Mutating a minibinder against GDP-mannose pyrophosphatase

The target is GDP-mannose pyrophosphatase from Vibrionaceae: MNKPKQLFAWKRFSLEEGEHILPNGLVTKHITLEHPGAVLILPVADDGKLVMIRQYRPSIRQWIYEFPAGTLEAHESPRVCAERELAEEAQLRAEEWHAIGESLPAPGFCNETQHLFVARQLHPCSAEMDADEIIEVVHFSVNEVQRMIANDVIQDSKTIVAFCRAQLLGLIT

The starting binder is: SRHAELAFAWLGVAEWFGNEMAKDNRKKSPAEAEENRKALKKLFDIIYDYYGKGDDDETKAFRKEQKELRKEFLG

Computed backbone of the complex, before any changes:
């Protein structure tokens, strides 16, 4: 039995080389970035506005709008991670949670699965952010977010996916 | 080509790790920061071994970009 060969590891990320049998029967070698998984939370305030963050992303040297999101920690379920990230990035806790499925941001080379949630019944809470995270909490109506996506103001893919999925599921209007 | 698209995607991955390791290094001892540097070097070597060996124009462009990015993070 050929086990995957770990080529590289850093924290909870690794590169794994493995043999894969394609649907047509061919055997190929492929490297995969093994990712611990991630969450994204679409928080809905009592007035129907969506809670977003405005975050500076050094890789693109821009402030962008996102829903709160983060990477799973060791032994952390997606739901526990979602609660933690909502608290850390938006200083909110929620009493009502809806899992709205998953997305695959880069399946061509990475097995990251993003677990998507809608959160309601929001209440303030205290949580510290990392000093490295430069985050501003902002509120927009559903119609405003829809226009921002249409006009390329919101470009973050996981944010767009979650908004569209929540809308299709009838969880926001 | 799809091979070239993956090659450049992996450079993006290496850049991401480089940036995350730089942030991590701010809170680490010199020895721990050197471990991050060694890990990043290994990552660049792996990517080169998979995508950097060829004579086509896309591979030449890849090698140029990889060399520049590697120098940015590793010196």
């Amino acid at each position: 039995m050929n086990k995957p060969k770990q080529l590289f590891a850093w924290k909870r990320f690794s590169l794994e080389e493995g043999e894969h049998i394609l649907p047509n029967g061919l055997v190929t070698k492929h490297i995969t970035l093994e990712h611990p998984g991630a969450v994204l939370i679409l928080p809905v305030a009592d007035d129907g506005k969506l809670v977003m963050i405005r975050q500076y992303r050094p890789s693109i040297r821009q402030w962008i709008y996102e829903f709160p999101a983060g990477t799973l920690e060791a032994h952390e379920s997606p739901r526990v991670c979602a609660e933690r990230e909502l608290a850390e990035e938006a200083q909110l806790r929620a009493e009502e949670w809806h899992a709205i499925g998953e997305s695959l941001p880069a399946p061509g080379f990475c097995n990251e699965t993003q677990h998507l949630f809608v959160a309601r019944q929001l209440h303030p809470c205290s949580a510290e952010m990392d000093a490295d995270e430069i985050i501003e909490v902002v509120h927009f109506s559903v119609n405003e977010v829809q226009r921002m996506i249409a006009n390329d103001v919101i470009q973050d893919s996981k944010t767009i996916v979650a908004f569209c999925r929540a809308q299709l599921l009838g969880l926001i209007t | 080509s799809r091979h070239a698209e993956l090659a450049f995607a992996w450079l993006g991955v290496a850049e991401w790790f480089g940036n995350e390791m730089a942030k991590d290094n701010r809170k680490k001892s010199p020895a721990e920061a050197e471990e991050n540097r060694k890990a990043l070097k290994k990552l660049f070597d792996i990517i080169y071994d998979y995508y950097g060996k060829g004579d086509d124009d896309e591979t030449k462009a890849f090698r140029k970009e990889q060399k520049e990015l590697r120098k940015e993070f590793l010196g």

Every outcome here rests on scoring the interface of a predicted structure, so both structures and outcomes are computed, not measured.

What happens when the binder takes L to T at position 6, K to S at position 27 and Y to I at position 50? The candidate is inferior to the start by the score. In helix 2, Y50 hydrogen-bonds to target E17 and lies against target I31, whereas isoleucine has no hydroxyl and only grazes I31. In helix 1, T6 loses the contact with target F109, and position 27 has none to lose. Either loss could be responsible.

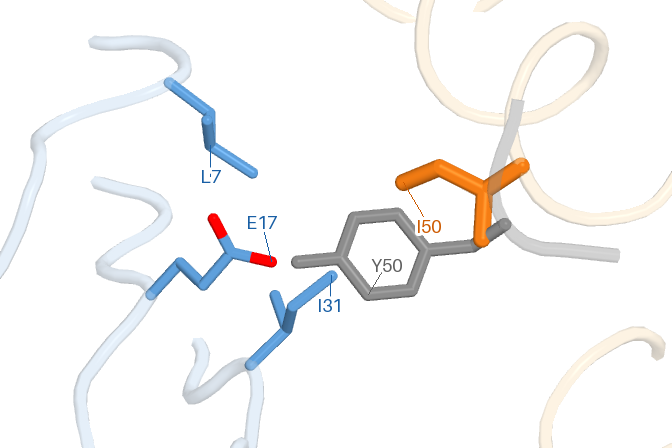
Y to I at position 50, with the old side chain gray, the new one orange, and target L7, E17 and I31 blue. Here and below, any dashes link polar atoms that lie close in one sampled model; some don't hold up in repeat predictions, and the text doesn't count them.

How does the starting design respond to L to V at position 6, V to E at position 13 and N to S at position 19? The predicted effect is negative. Binder E13 still meets target L33 and F109, but a charge is probably costly between these hydrophobic side chains. V6 also loosens the contact with F109, and S19 drops a faint one with target S59, so the blame may be shared.

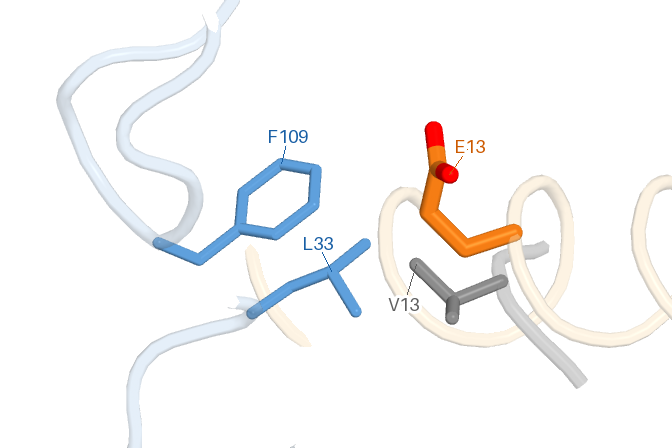
V to E at position 13, beside target L33 and F109.

What about A to M at position 9 with F to T at position 17? This pair is predicted to be very harmful, and the binder can no longer be placed reliably. Its F17 normally nestles among target F8, W10, F13 and L33, a space that small, polar threonine is unlikely to fill. Methionine might also crowd target F109, where A9 sits.

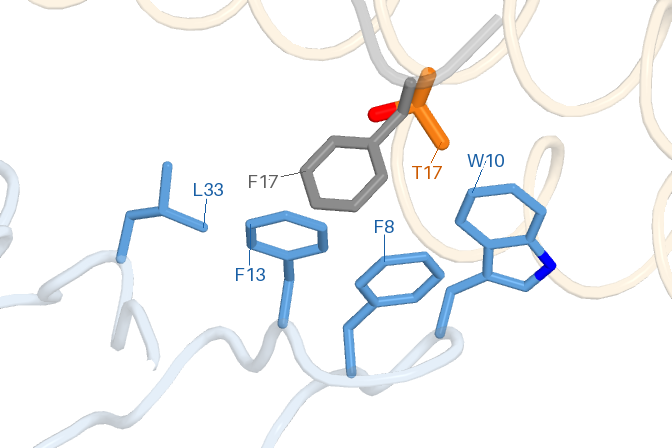
F to T at position 17, with target F8, W10, F13 and L33.

Does K to N at position 23 with Y to V at position 50 help or hurt? It is expected to hurt badly. Binder position 23 merely trades a glancing contact with target D132 for one with P58, but V50 holds neither target E17 nor I31. Along helix 1, A9 and W10 lose target F109 and V13 loses target L33, which a new contact between N19 and target S59 apparently cannot offset.

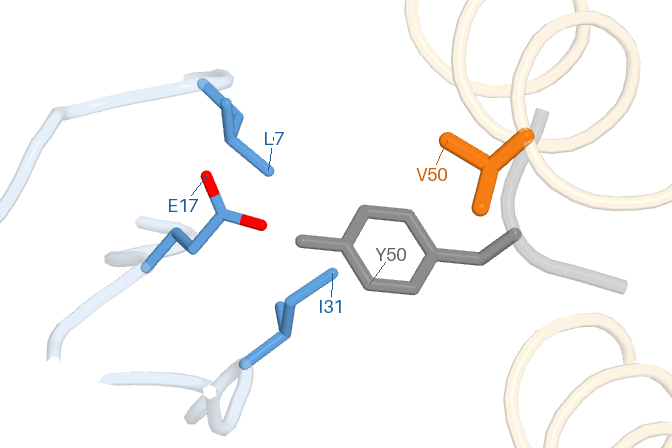
Y to V at position 50, with target L7, E17 and I31.

What follows from D to Q at position 24, I to M at position 46 and Y to W at position 50? The candidate is far inferior by the score, with no dependable bound arrangement. Neutral glutamine cannot reproduce the salt bridge from binder D24 to target K11, and the other mutations reshape side chains facing target L7, E17 and I31. Their effects cannot be separated.

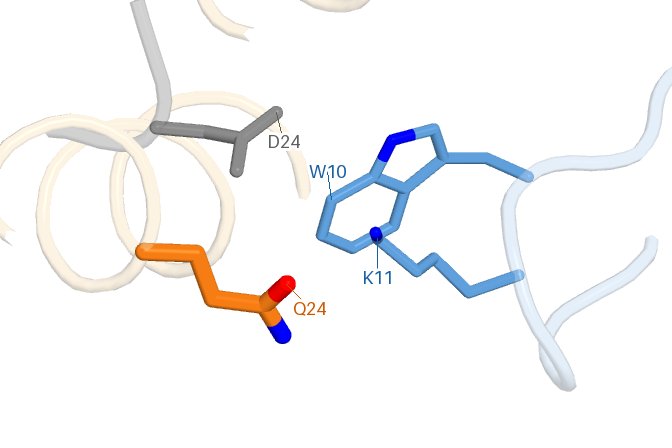
D to Q at position 24, near target W10 and K11.

What does R to K at position 26 do alone? It is predicted to be harmless but brings no gain. Binder R26, in helix 1, only brushes target D132, so little seems lost when lysine makes no lasting contact. The start remains the best design so far.

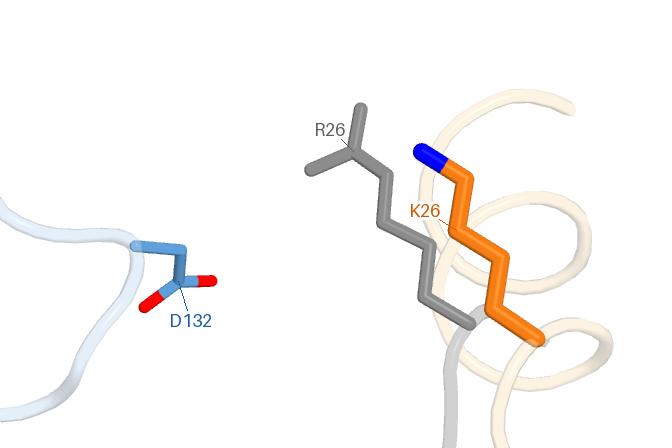
R to K at position 26, with target D132.

How do W to F at position 10 and Y to R at position 50 fare together? The predicted effect is positive, and both are carried forward. The binder's smaller F10 ring keeps target L15, I31 and F109 while releasing T32 and L33. R50 still rests on I31, though without the hydrogen bond to target E17. Phenylalanine may fit this hydrophobic patch more easily, and a positive charge may suit the neighborhood of E17, but the contacts alone do not explain the gain.

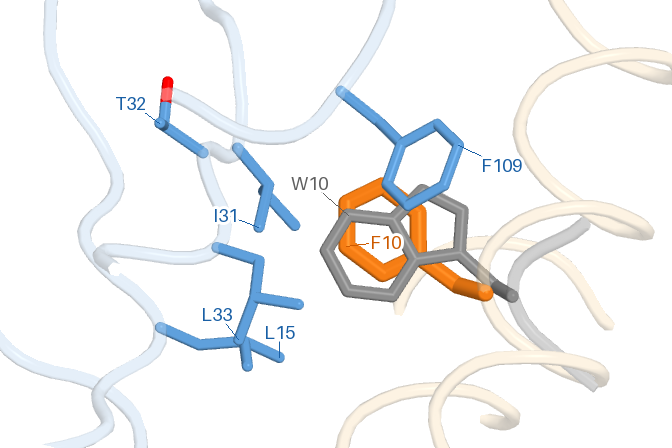
W to F at position 10, among target L15, I31, T32, L33 and F109.

What if this design takes F to H at position 10, A to L at position 39 and R to Y at position 50? These mutations are expected to hurt a great deal. Binder H10 hydrogen-bonds to the backbone of target I31 but loses target F109, L39 presses more fully against target F8, and Y50 regains its bond to target E17. Added contacts need not mean improvement: histidine may be too polar here, or leucine too bulky.

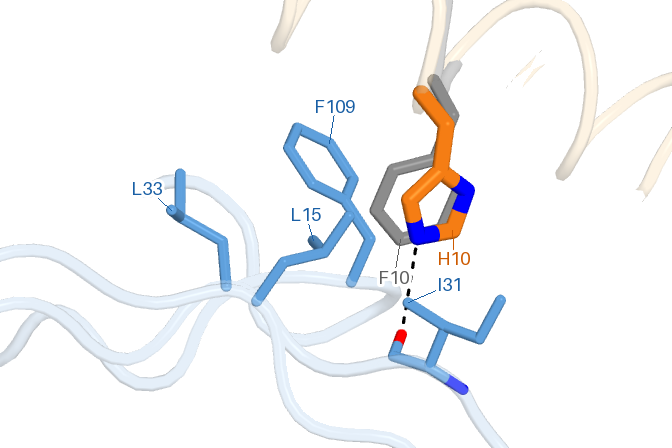
F to H at position 10, with target L15, I31, L33 and F109.

What is the effect of E to F at position 20? It is predicted to be strongly harmful. In helix 1, E20 lies against target W10, and phenylalanine keeps that contact while adding target F13. The contacts therefore do not explain the drop, although a rigid ring may fit poorly where a flexible, charged side chain can reach water.

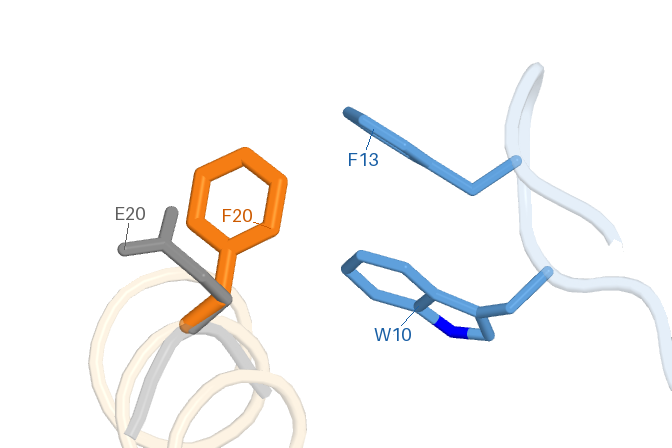
E to F at position 20, beside target W10 and F13.

Where does R to L at position 26 leave the design? The candidate is about level with the best design so far by the score, and the mutation is not kept. Leucine gives up the binder's light touch on target D132 and finds no other partner, suggesting that the arginine contributes little in this arrangement.

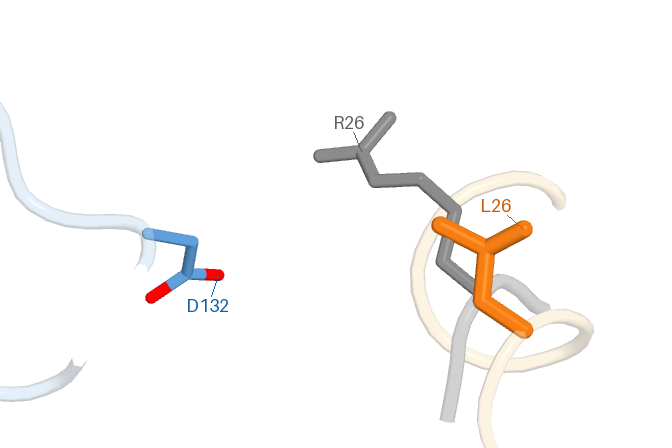
R to L at position 26, with target D132.

How does a candidate with E to H at position 20, R to D at position 26 and K to R at position 27 compare? By the score it is far inferior to the best design so far. Binder H20 still meets target W10, and neither D26 nor R27 engages the target. The contacts offer no clear cause, though a ring at position 20 may again be unwelcome, or D26 may be repelled by target D132.

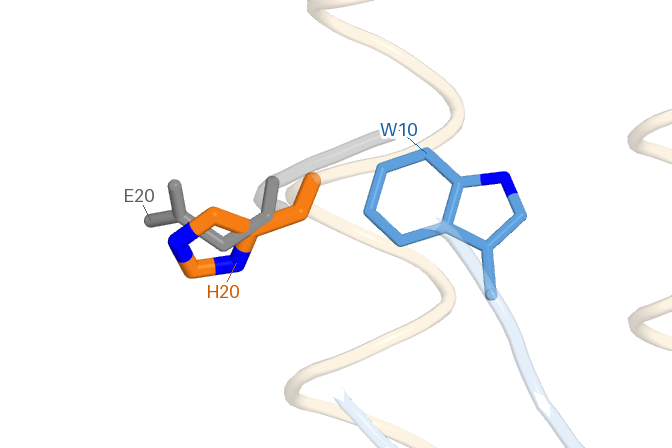
E to H at position 20, beside target W10.

What comes of K to A at position 23, Y to L at position 51 and Q to L at position 66? Together they are predicted to be helpful, and all three are carried forward. They lie in helices 1, 2 and 3 respectively. K23 only grazes target D132, and none of the new side chains holds on to the target. Instead the binder shifts: A9 moves from target F109 to I31, F10 from target F109 to L7, and V13 from target L33 to L15. The gain is probably indirect, perhaps through altered packing between the helices, and cannot be assigned to any one mutation.

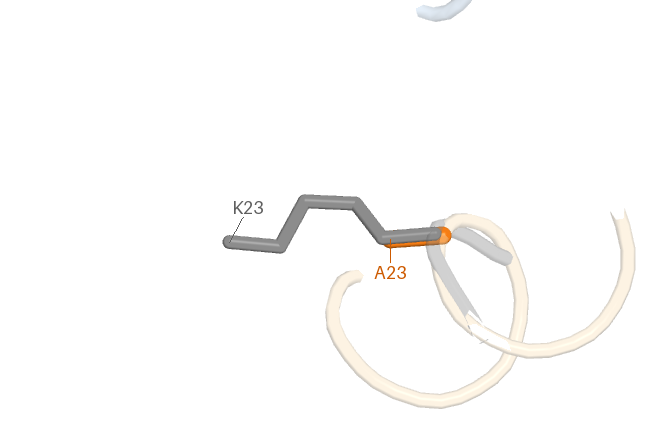
K to A at position 23, with the old binder superimposed on the new pose and no target residue near enough to draw.

How does the shifted binder take F to M at position 17, M to S at position 21 and R to L at position 26? The predicted effect is strongly negative, and the binder's placement becomes uncertain. Before the change, F17 sits among target F8, W10, F13 and L33, M21 covers target F8 and W10, and R26 rests on target P58. Losing a flat ring at position 17 and a long hydrophobic side chain at position 21 probably leaves the target's aromatic cluster poorly covered, though neither change is tested alone.

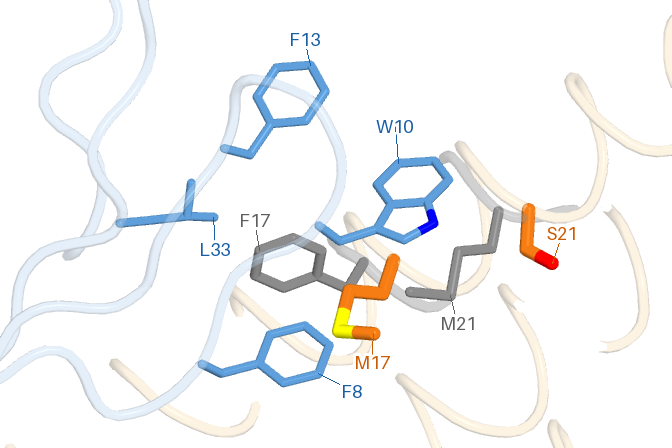
F to M at position 17 and M to S at position 21, superimposed on the earlier design's pose, with target F8, W10, F13 and L33.

What do D to L at position 24 and N to S at position 36 bring? They are expected to hurt severely. Binder L24 stays against target W10 but cannot form the salt bridge with target K11. In helix 2, the shorter S36 loses the hydrogen bond to target W10 and scarcely reaches it, and binder E20 lets go of that ring too. The polar links around this tryptophan seem to matter, although their shares cannot be told apart.

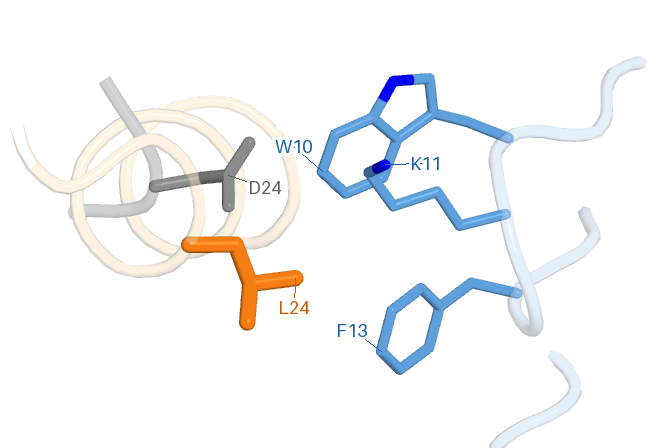
D to L at position 24, with target W10, K11 and F13.

What does R to L at position 26 do by itself in the shifted binder? This candidate is superior by the score, and the mutation is kept. Like the arginine it replaces, L26 lies against target P58, and binder N19 gains a hydrogen bond to target S59. A nonpolar side chain plausibly suits the proline ring better than a charged one. The same mutation makes no difference when position 26 lies near target D132, so its value seems to depend on how the binder sits.

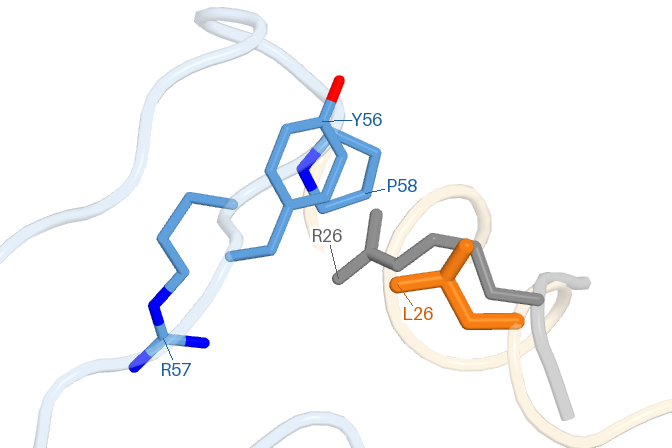
R to L at position 26, with target Y56, R57 and P58.

How do W to L at position 16 and K to A at position 27 affect this design? The pair is predicted to be very harmful, leaving no trustworthy model of the complex. Binder W16 spans target F13, L33, H35 and F109, a surface that leucine is probably too small to cover, and alanine cannot keep the salt bridge that K27 now makes with target E133. Either or both could account for the drop.

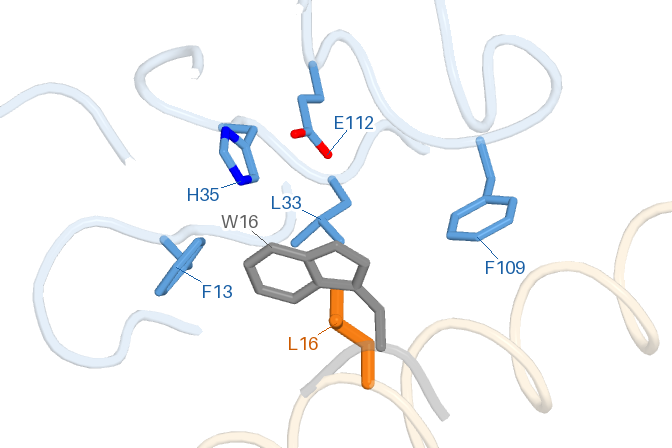
W to L at position 16, with target F13, L33, H35, F109 and E112.

The best design overall, far superior to the start by the score and with a confidently predicted interface, carries W to F at position 10, K to A at position 23, R to L at position 26, Y to R at position 50, Y to L at position 51 and Q to L at position 66: SRHAELAFAFLGVAEWFGNEMAADNLKKSPAEAEENRKALKKLFDIIYDRLGKGDDDETKAFRKELKELRKEFLG

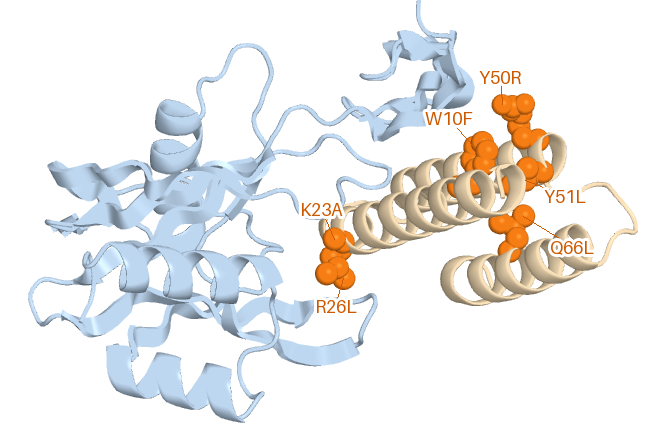
The final complex, with the target pale blue, the binder pale orange and side chains that differ from the start as orange spheres.

The predictions favor a binder that lays a hydrophobic face of helix 1 across the target's strands. Binder F10 meets target L7, L15 and I31, and a small nonpolar V13 meets target L15, L33 and F109. Large aromatics appear to suit positions 16 and 17, with W16 reaching from target F13 to F109, and F17 joining M21 over target F8 and W10.

Around this core, the favored design pairs complementary polar groups: binder D24 with target K11, N36 with target W10, N19 with target S59, K27 with target E133 and R50 with target E17. Leucine is preferred at position 26 once it faces target P58, and positions that do not touch the target can matter too. The predictions disfavor a ring in place of binder E20. Less certainly, because those mutations come in combinations, they also disfavor polar or charged side chains at positions 10 and 13, smaller ones at 16, 17 and 21, short aliphatic ones at 50, and losing the polar links at 24 and 36.